Researcher: A phenylalanine on one of the target's helices is the only aromatic residue in this site. The target is arsenate reductase from Bacteroidota, possibly one domain of it, and the binder is a nanobody, numbered sequentially along its chain.

Target sequence: MHLRNEELTLLYNANNSRDRQTLAMAMTITSHINKQEVNSVNISGTMFRLMVDRLQTDPKRLLNKADLEYQRIHRGSEYNTAIWLEAIKRRPELLRAPVAMYRGKAIICDTPTSIFRLVGPASATA

Starting nanobody: QVQLQESGGGLVQAGGSLRLSCAASGTTYIIFAAGWYRQAPGKERELVAGILDDGSPAYADSVKSRFTISRDNAKNTVYLQMNSLKPEDTAVYYCAAVLDDDFDTLYWGQGTQVTVSS

Modelled complex:
Amino acid sequence: MHLRNEELTLLYNANNSRDRQTLAMAMTITSHINKQEVNSVNISGTMFRLMVDRLQTDPKRLLNKADLEYQRIHRGSEYNTAIWLEAIKRRPELLRAPVAMYRGKAIICDTPTSIFRLVGPASATA
Amino acid sequence: QVQLQESGGGLVQAGGSLRLSCAASGTTYIIFAAGWYRQAPGKERELVAGILDDGSPAYADSVKSRFTISRDNAKNTVYLQMNSLKPEDTAVYYCAAVLDDDFDTLYWGQGTQVTVSS
Repeated sequence: MHLRNEELTLLYNANNSRDRQTLAMAMTITSHINKQEVNSVNISGTMFRLMVDRLQTDPKRLLNKADLEYQRIHRGSEYNTAIWLEAIKRRPELLRAPVAMYRGKAIICDTPTSIFRLVGPASATA
Repeated sequence: QVQLQESGGGLVQAGGSLRLSCAASGTTYIIFAAGWYRQAPGKERELVAGILDDGSPAYADSVKSRFTISRDNAKNTVYLQMNSLKPEDTAVYYCAAVLDDDFDTLYWGQGTQVTVSS
């Protein structure tokens, strides 16, 4: 059985246990995972911008508003995606939850099992 | 070395129930995440349920409310309770799992046949 053909991109923090749960669930969906781990020097700004564009929601939803640095420094800020990516790379705890992109759809994985919604019957075009 | 063994398949009348089991052996690591897949004749394999190390479940819409996924870490086993079975549930059911050993490999079972007669 082949689980390849379509790549799942996952932006996540490997030091966060719930993010590791999300990765494990993603592995049960496909063997072809583009791991965009926020502690890695190889994280792609191009992929981050694409994911934000595909979310079709307020980019601030990516942010952990309970974080102390967010509260002191970032609360109330208007941002562009490049500035927020650099902030997340400097402090991975600012990423509220993993972000997954699969088959052209992106979601914020508010729970580790949320990623399962990327695999449902995707035939509905309306 | 690592093996997943499904069991619990068989022939059942529509409306009936079956409980599938998937046990991991040949390892000291527990199942971290697992999924149940099914493949009916002439169809592509589809994921029907998943479960995490803490027991958090997820379900495909087609089986939601009828199937329940669960686990017993002491036995390193994942279960799929299938209720209100329909002829369209007829398929070979496969277990797939990631172990708590760096998440490098998705292991697969050999499959167990479920046949639902009307």

How do they meet?

Modeller: That phenylalanine, F116, lies against the binder's L47 and A58. The nanobody's CDR loops also cover a helical stretch from target R20 to T28, with binder D53 and D54 hydrogen-bonding to target Q21. All structures and binding effects here are computed, not measured. Each mutant is compared with the template, meaning the best design so far.

Researcher: Binder L106, in CDR3, rests against target T28. Where does L106Q land relative to the starting template?

Modeller: Above it, in the predictions. Q106 hydrogen-bonds to the backbone of target M27 and contacts S31. Binder Y37 gains a hydrogen bond to target T28, while binder L52 loses touch with target T113. An amide probably suits this spot because it can pair with backbone groups that leucine cannot. L106Q joins the template.

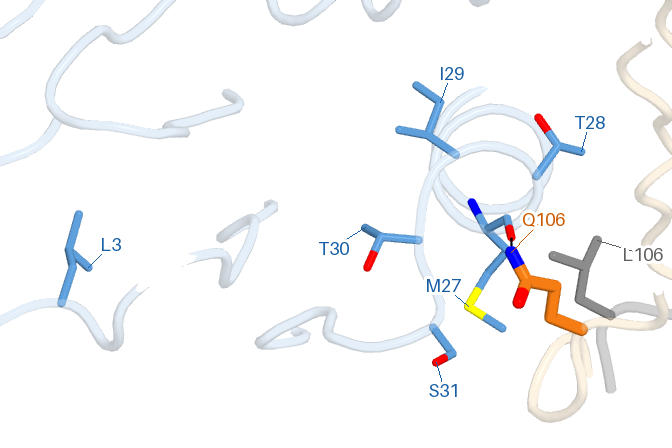
L106Q near target M27, T28 and S31, with the old side chain gray, the new one orange and target residues blue. Here and below, any dashes link polar atoms that lie close in one sampled model; a bond that most other predictions lack is treated as absent in the text.

Researcher: In CDR2, G50 grazes target M25 and F116, and L52 sits against target Q21, M25 and P112. Is G50A/L52E a stronger binder?

Modeller: No, it is predicted to be far weaker, with no reliable binding pose. Glutamate may put a charge on a largely nonpolar patch, or alanine may crowd its neighbours. This pair cannot separate the two.

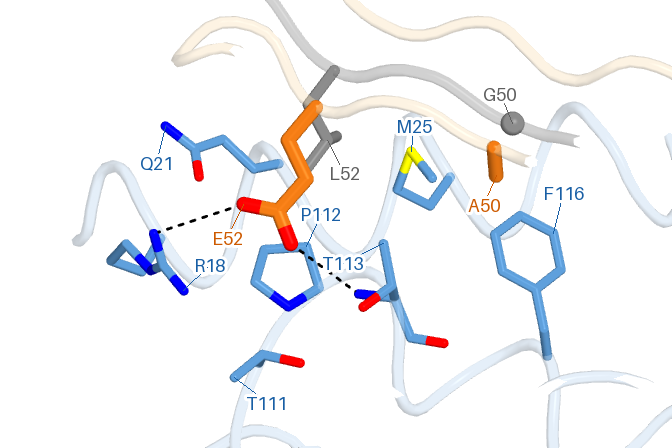
G50A/L52E with target Q21, M25, P112 and F116.

Researcher: Would the nanobody bind better or worse after L52G alone, which removes the side chain meeting that patch?

Modeller: Much worse, apparently: the prediction no longer settles on a pose. Leucine likely supplies important packing between target M25 and P112, and glycine may also loosen the loop.

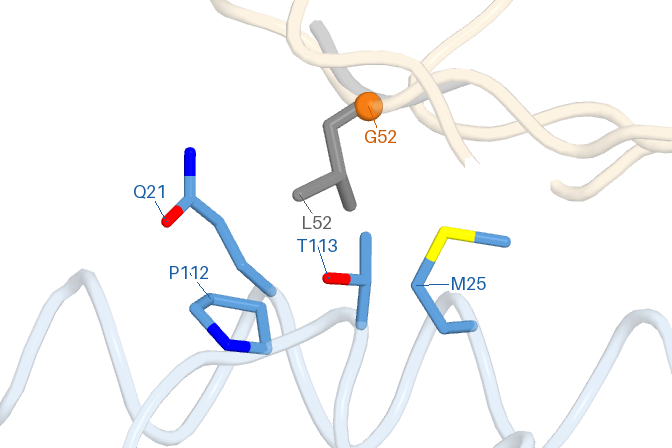
L52G laid onto the template's pose, beside target Q21, M25, P112 and T113.

Researcher: Back to G50 and its light contact with target M25 and F116. How does binding shift, if at all, with G50E?

Modeller: Predicted binding shifts sharply downward, and the nanobody cannot be placed with confidence. Glutamate brings both bulk and charge next to nonpolar side chains, and either could be the problem.

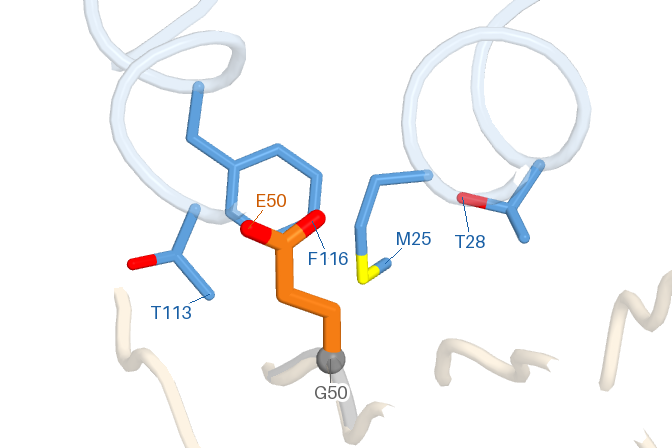
G50E laid onto the template's pose, near target M25, T28 and F116.

Researcher: T105, in CDR3, only brushes target M27. Is T105V enhancing, neutral or detrimental for affinity?

Modeller: Detrimental, as modelled. Valine brushes M27 just as lightly, and binder F103 loses contact with target L23. The two side chains have similar shapes, so the threonine hydroxyl may help arrange the loop, but the contacts don't establish that.

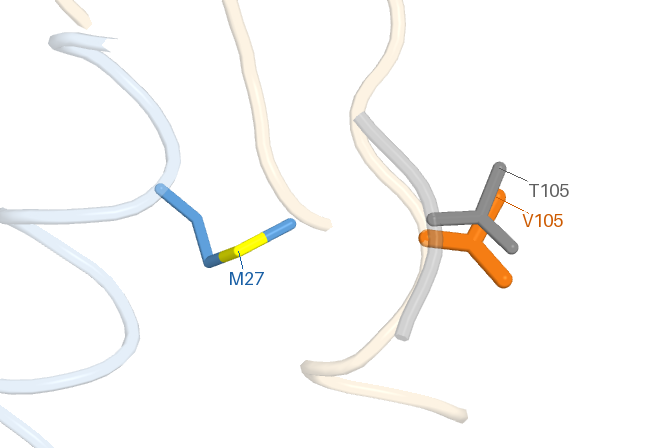
T105V beside target M27.

Researcher: G50N puts an uncharged amide where glycine skims target M25 and F116. Where does that mutant land?

Modeller: Far below the template in the predictions, without a dependable pose. Charge alone therefore seems an unlikely explanation for the trouble at this position.

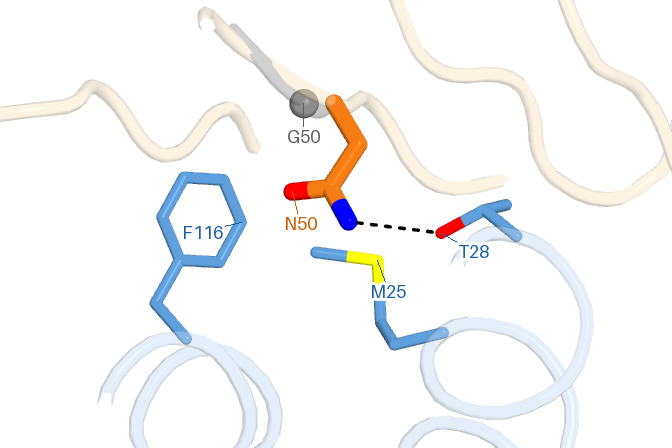
G50N with target M25, T28 and F116.

Researcher: G35, in CDR1, lightly touches target T28. Is G35T/G50L stronger, with a nonpolar side chain now facing target M25 and F116?

Modeller: No, the computed binding is far weaker, and no convincing pose emerges. G35T's share is unknown. Every mutant replacing G50 has fared this way, whatever the chemistry, which suggests there is little room for a side chain there.

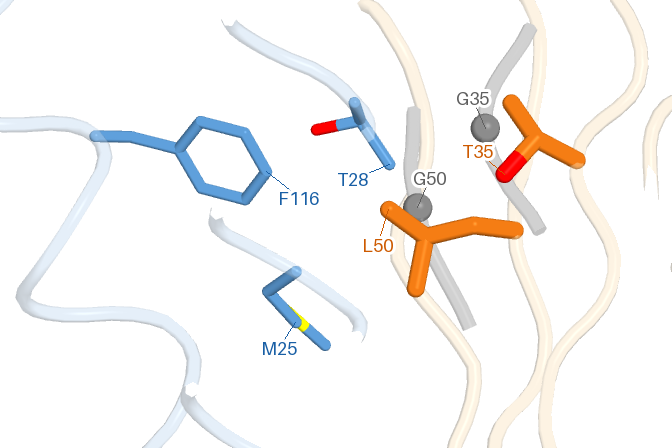
G35T/G50L with target M25, T28 and F116.

Researcher: D104, in CDR3, forms a salt bridge with target K35. Would binding be better or worse after D104R?

Modeller: Better, by prediction. The bridge disappears and R104 makes no lasting contact with the target, but neighbouring binder F103 gains packing against target M27. Perhaps the loop settles more favorably, though the contacts don't fully explain the gain. D104R is carried forward.

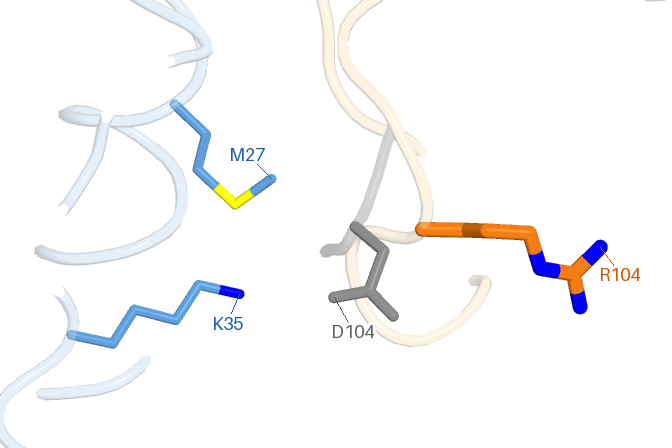
D104R with target M27 and K35.

Researcher: I51, in CDR2, grazes target M25, and Q106 now hydrogen-bonds to the backbone of target M27 and T28. How does binding shift with I51M/Q106S?

Modeller: It is not expected to shift appreciably. M51 still only grazes target M25, while S106 keeps the backbone bond to target M27 and lies against that residue. A shorter polar side chain may be enough there, although the two replacements could offset each other. The template is unchanged.

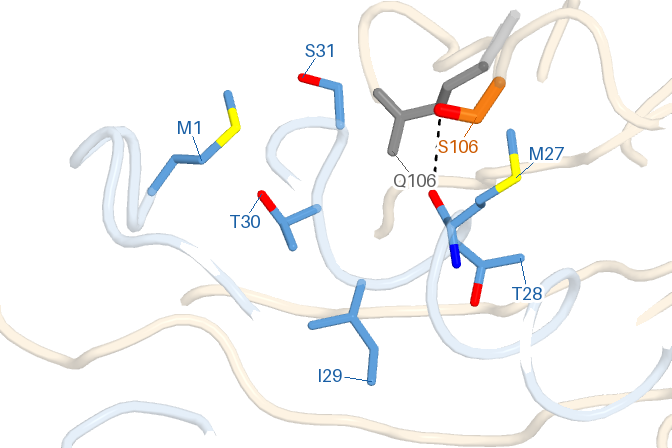
Q106S near target M27, T28, T30 and S31.

Researcher: F32, in CDR1, leans on target Q21 and A24. How would you classify F32P?

Modeller: Strongly detrimental to predicted affinity. Proline hardly reaches target A24. Binder Y37 loses a hydrogen bond to target T28, and binder A96 and V98 lose their packing on target T28 and A24, respectively. Removing the broad ring and constraining the backbone probably disturbs the fit along the helix.

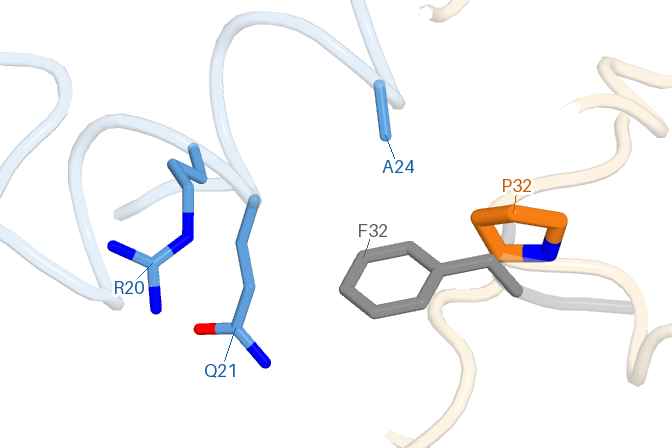
F32P beside target R20, Q21 and A24.

Researcher: In the current template, L52 contacts target Q21, M25, P112 and T113. Where does L52H land?

Modeller: Far below it, with the prediction finding no trustworthy pose. Histidine offers bulk, but it is flat and polar. Taken with the glycine and glutamate mutants, this suggests the patch needs leucine's shape and nonpolar character.

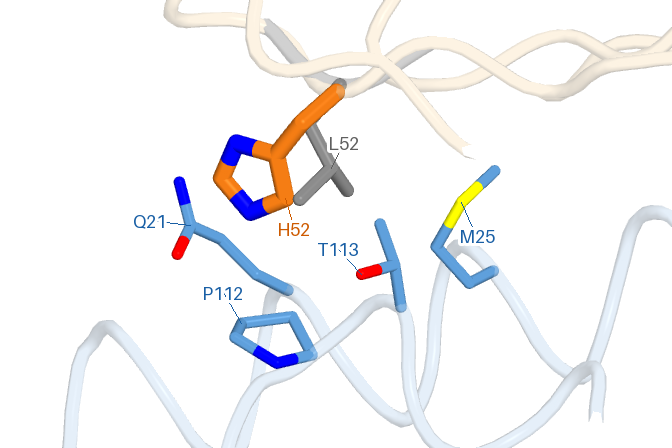
L52H laid onto the template's pose, among target Q21, M25, P112 and T113.

Researcher: G35 is just in touch with target T28, and A58, in CDR2, rests on target T113 and F116. Is G35T/A58V a stronger binder?

Modeller: Yes, it is predicted to be stronger. T35 both packs against target T28 and hydrogen-bonds to it, and V58 keeps alanine's partners. The pose shifts: binder Y37 loses its hold on target T28, binder L47 reaches target I29, and binder Q106 adds contact with target M27 and a bond to the T30 backbone.

Threonine may take over Y37's role while valine fills more space, but neither can be credited alone. The earlier loss with G35T/G50L now points more toward G50L. Both G35T and A58V enter the template.

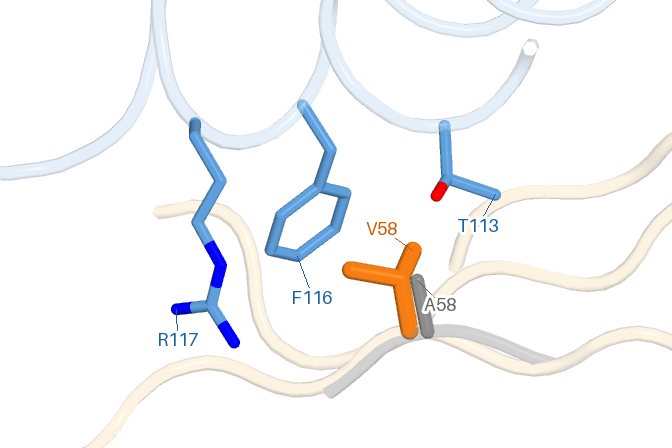
A58V beside target T113, F116 and R117.

Researcher: With V58 against target T113 and F116, would binding be better or worse after V58T?

Modeller: Neither, the predicted binding is similar. Threonine keeps the same partners, so a small branched shape may matter more here than being wholly nonpolar. The template keeps valine.

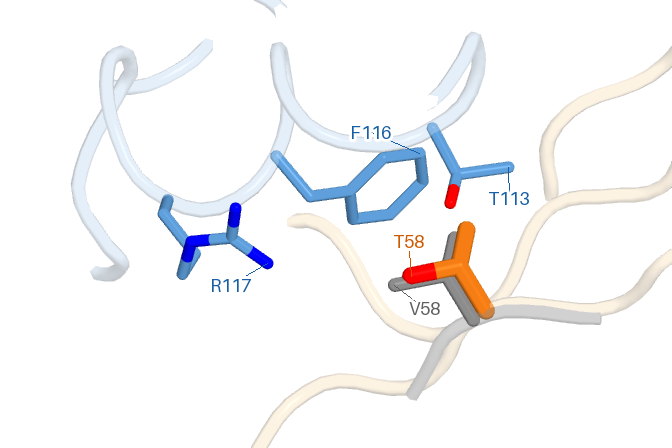
V58T beside target T113, F116 and R117.

Researcher: F32 covers target Q21 and A24, while Y59, in CDR2, skims target F116 and R117. How does binding shift with F32L/Y59R?

Modeller: Downward, as computed. L32 keeps target A24 but loses Q21, and R59 makes a backbone hydrogen bond with target R117. Binder Y37 and V98 gain contacts with target T28, yet binder T35 stops packing there. Binder D102 also loses its salt bridge to target R20, and binder Q106 its packing on target M27. Less coverage of the helix or a positive charge near R117 could be responsible.

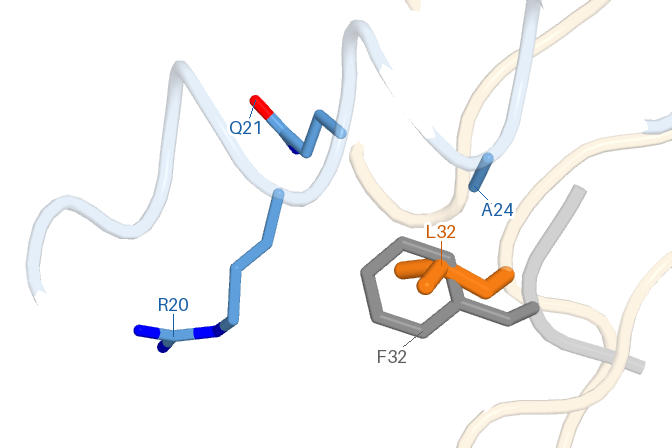
F32L beside target R20, Q21 and A24.

Researcher: A33, in CDR1, sits against target A24, and I51 has its faint contact with target M25. Is A33S/I51A enhancing, neutral or detrimental?

Modeller: Detrimental, according to the prediction. S33 adds a hydrogen bond to the backbone of target A24, and A51 remains marginal to the interface. The pose moves, bringing binder T35 onto target F116 and restoring binder Y37's bond to the target T28 backbone. However, binder L47, L52 and V98 lose target I29, T113 and A24, respectively. The lost packing may outweigh the new bonds, and either replacement could cause it.

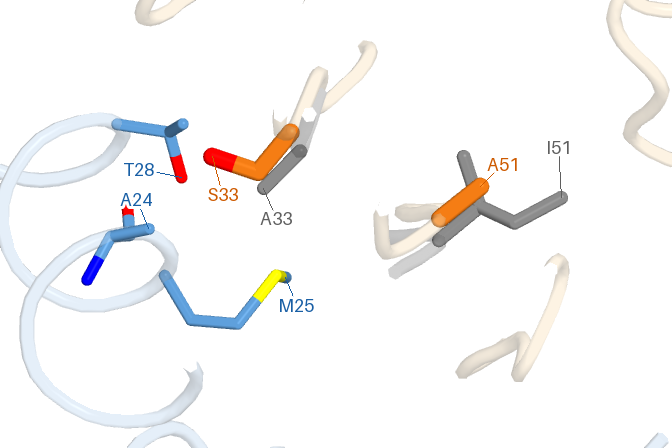
A33S/I51A with target A24, M25 and T28.

Researcher: Which design comes out best overall?

Modeller: The one carrying G35T/A58V/D104R/L106Q. It is predicted to bind far better than the starting nanobody, with a confidently modelled interface.

Final sequence: QVQLQESGGGLVQAGGSLRLSCAASGTTYIIFAATWYRQAPGKERELVAGILDDGSPVYADSVKSRFTISRDNAKNTVYLQMNSLKPEDTAVYYCAAVLDDDFRTQYWGQGTQVTVSS

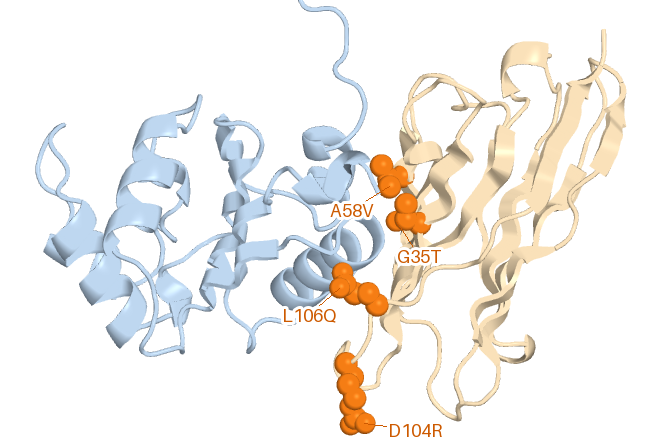
The final complex, with the target pale blue, the binder pale orange and side chains that differ from the start as orange spheres.

Researcher: What does this target want from a binder?

Modeller: The predictions favor close nonpolar packing, edged with hydrogen bonds. Binder L52 fits among target Q21, M25, P112 and T113, while binder F32, A33, V98 and F103 cover the helix around target A24. Target F116 is met by binder L47 and a small branched residue at 58, valine or threonine.

For polar contacts, they favor a hydrogen-bonding side chain at binder 106, glutamine or perhaps serine, facing the target M27 backbone, and threonine at 35 facing target T28, at least alongside V58. Binder D53 and D54 bond to target Q21, and binder D61 and D102 pair with target R117 and R20, though no mutant tests those residues. Arginine is preferred to aspartate at binder 104, and threonine to valine at 105.

The predictions argue against adding a side chain at binder G50, replacing L52 with something tiny or polar, or putting proline at 32. They also favor judging the whole interface, since a new hydrogen bond can accompany weaker predicted binding, and a lost salt bridge can accompany stronger.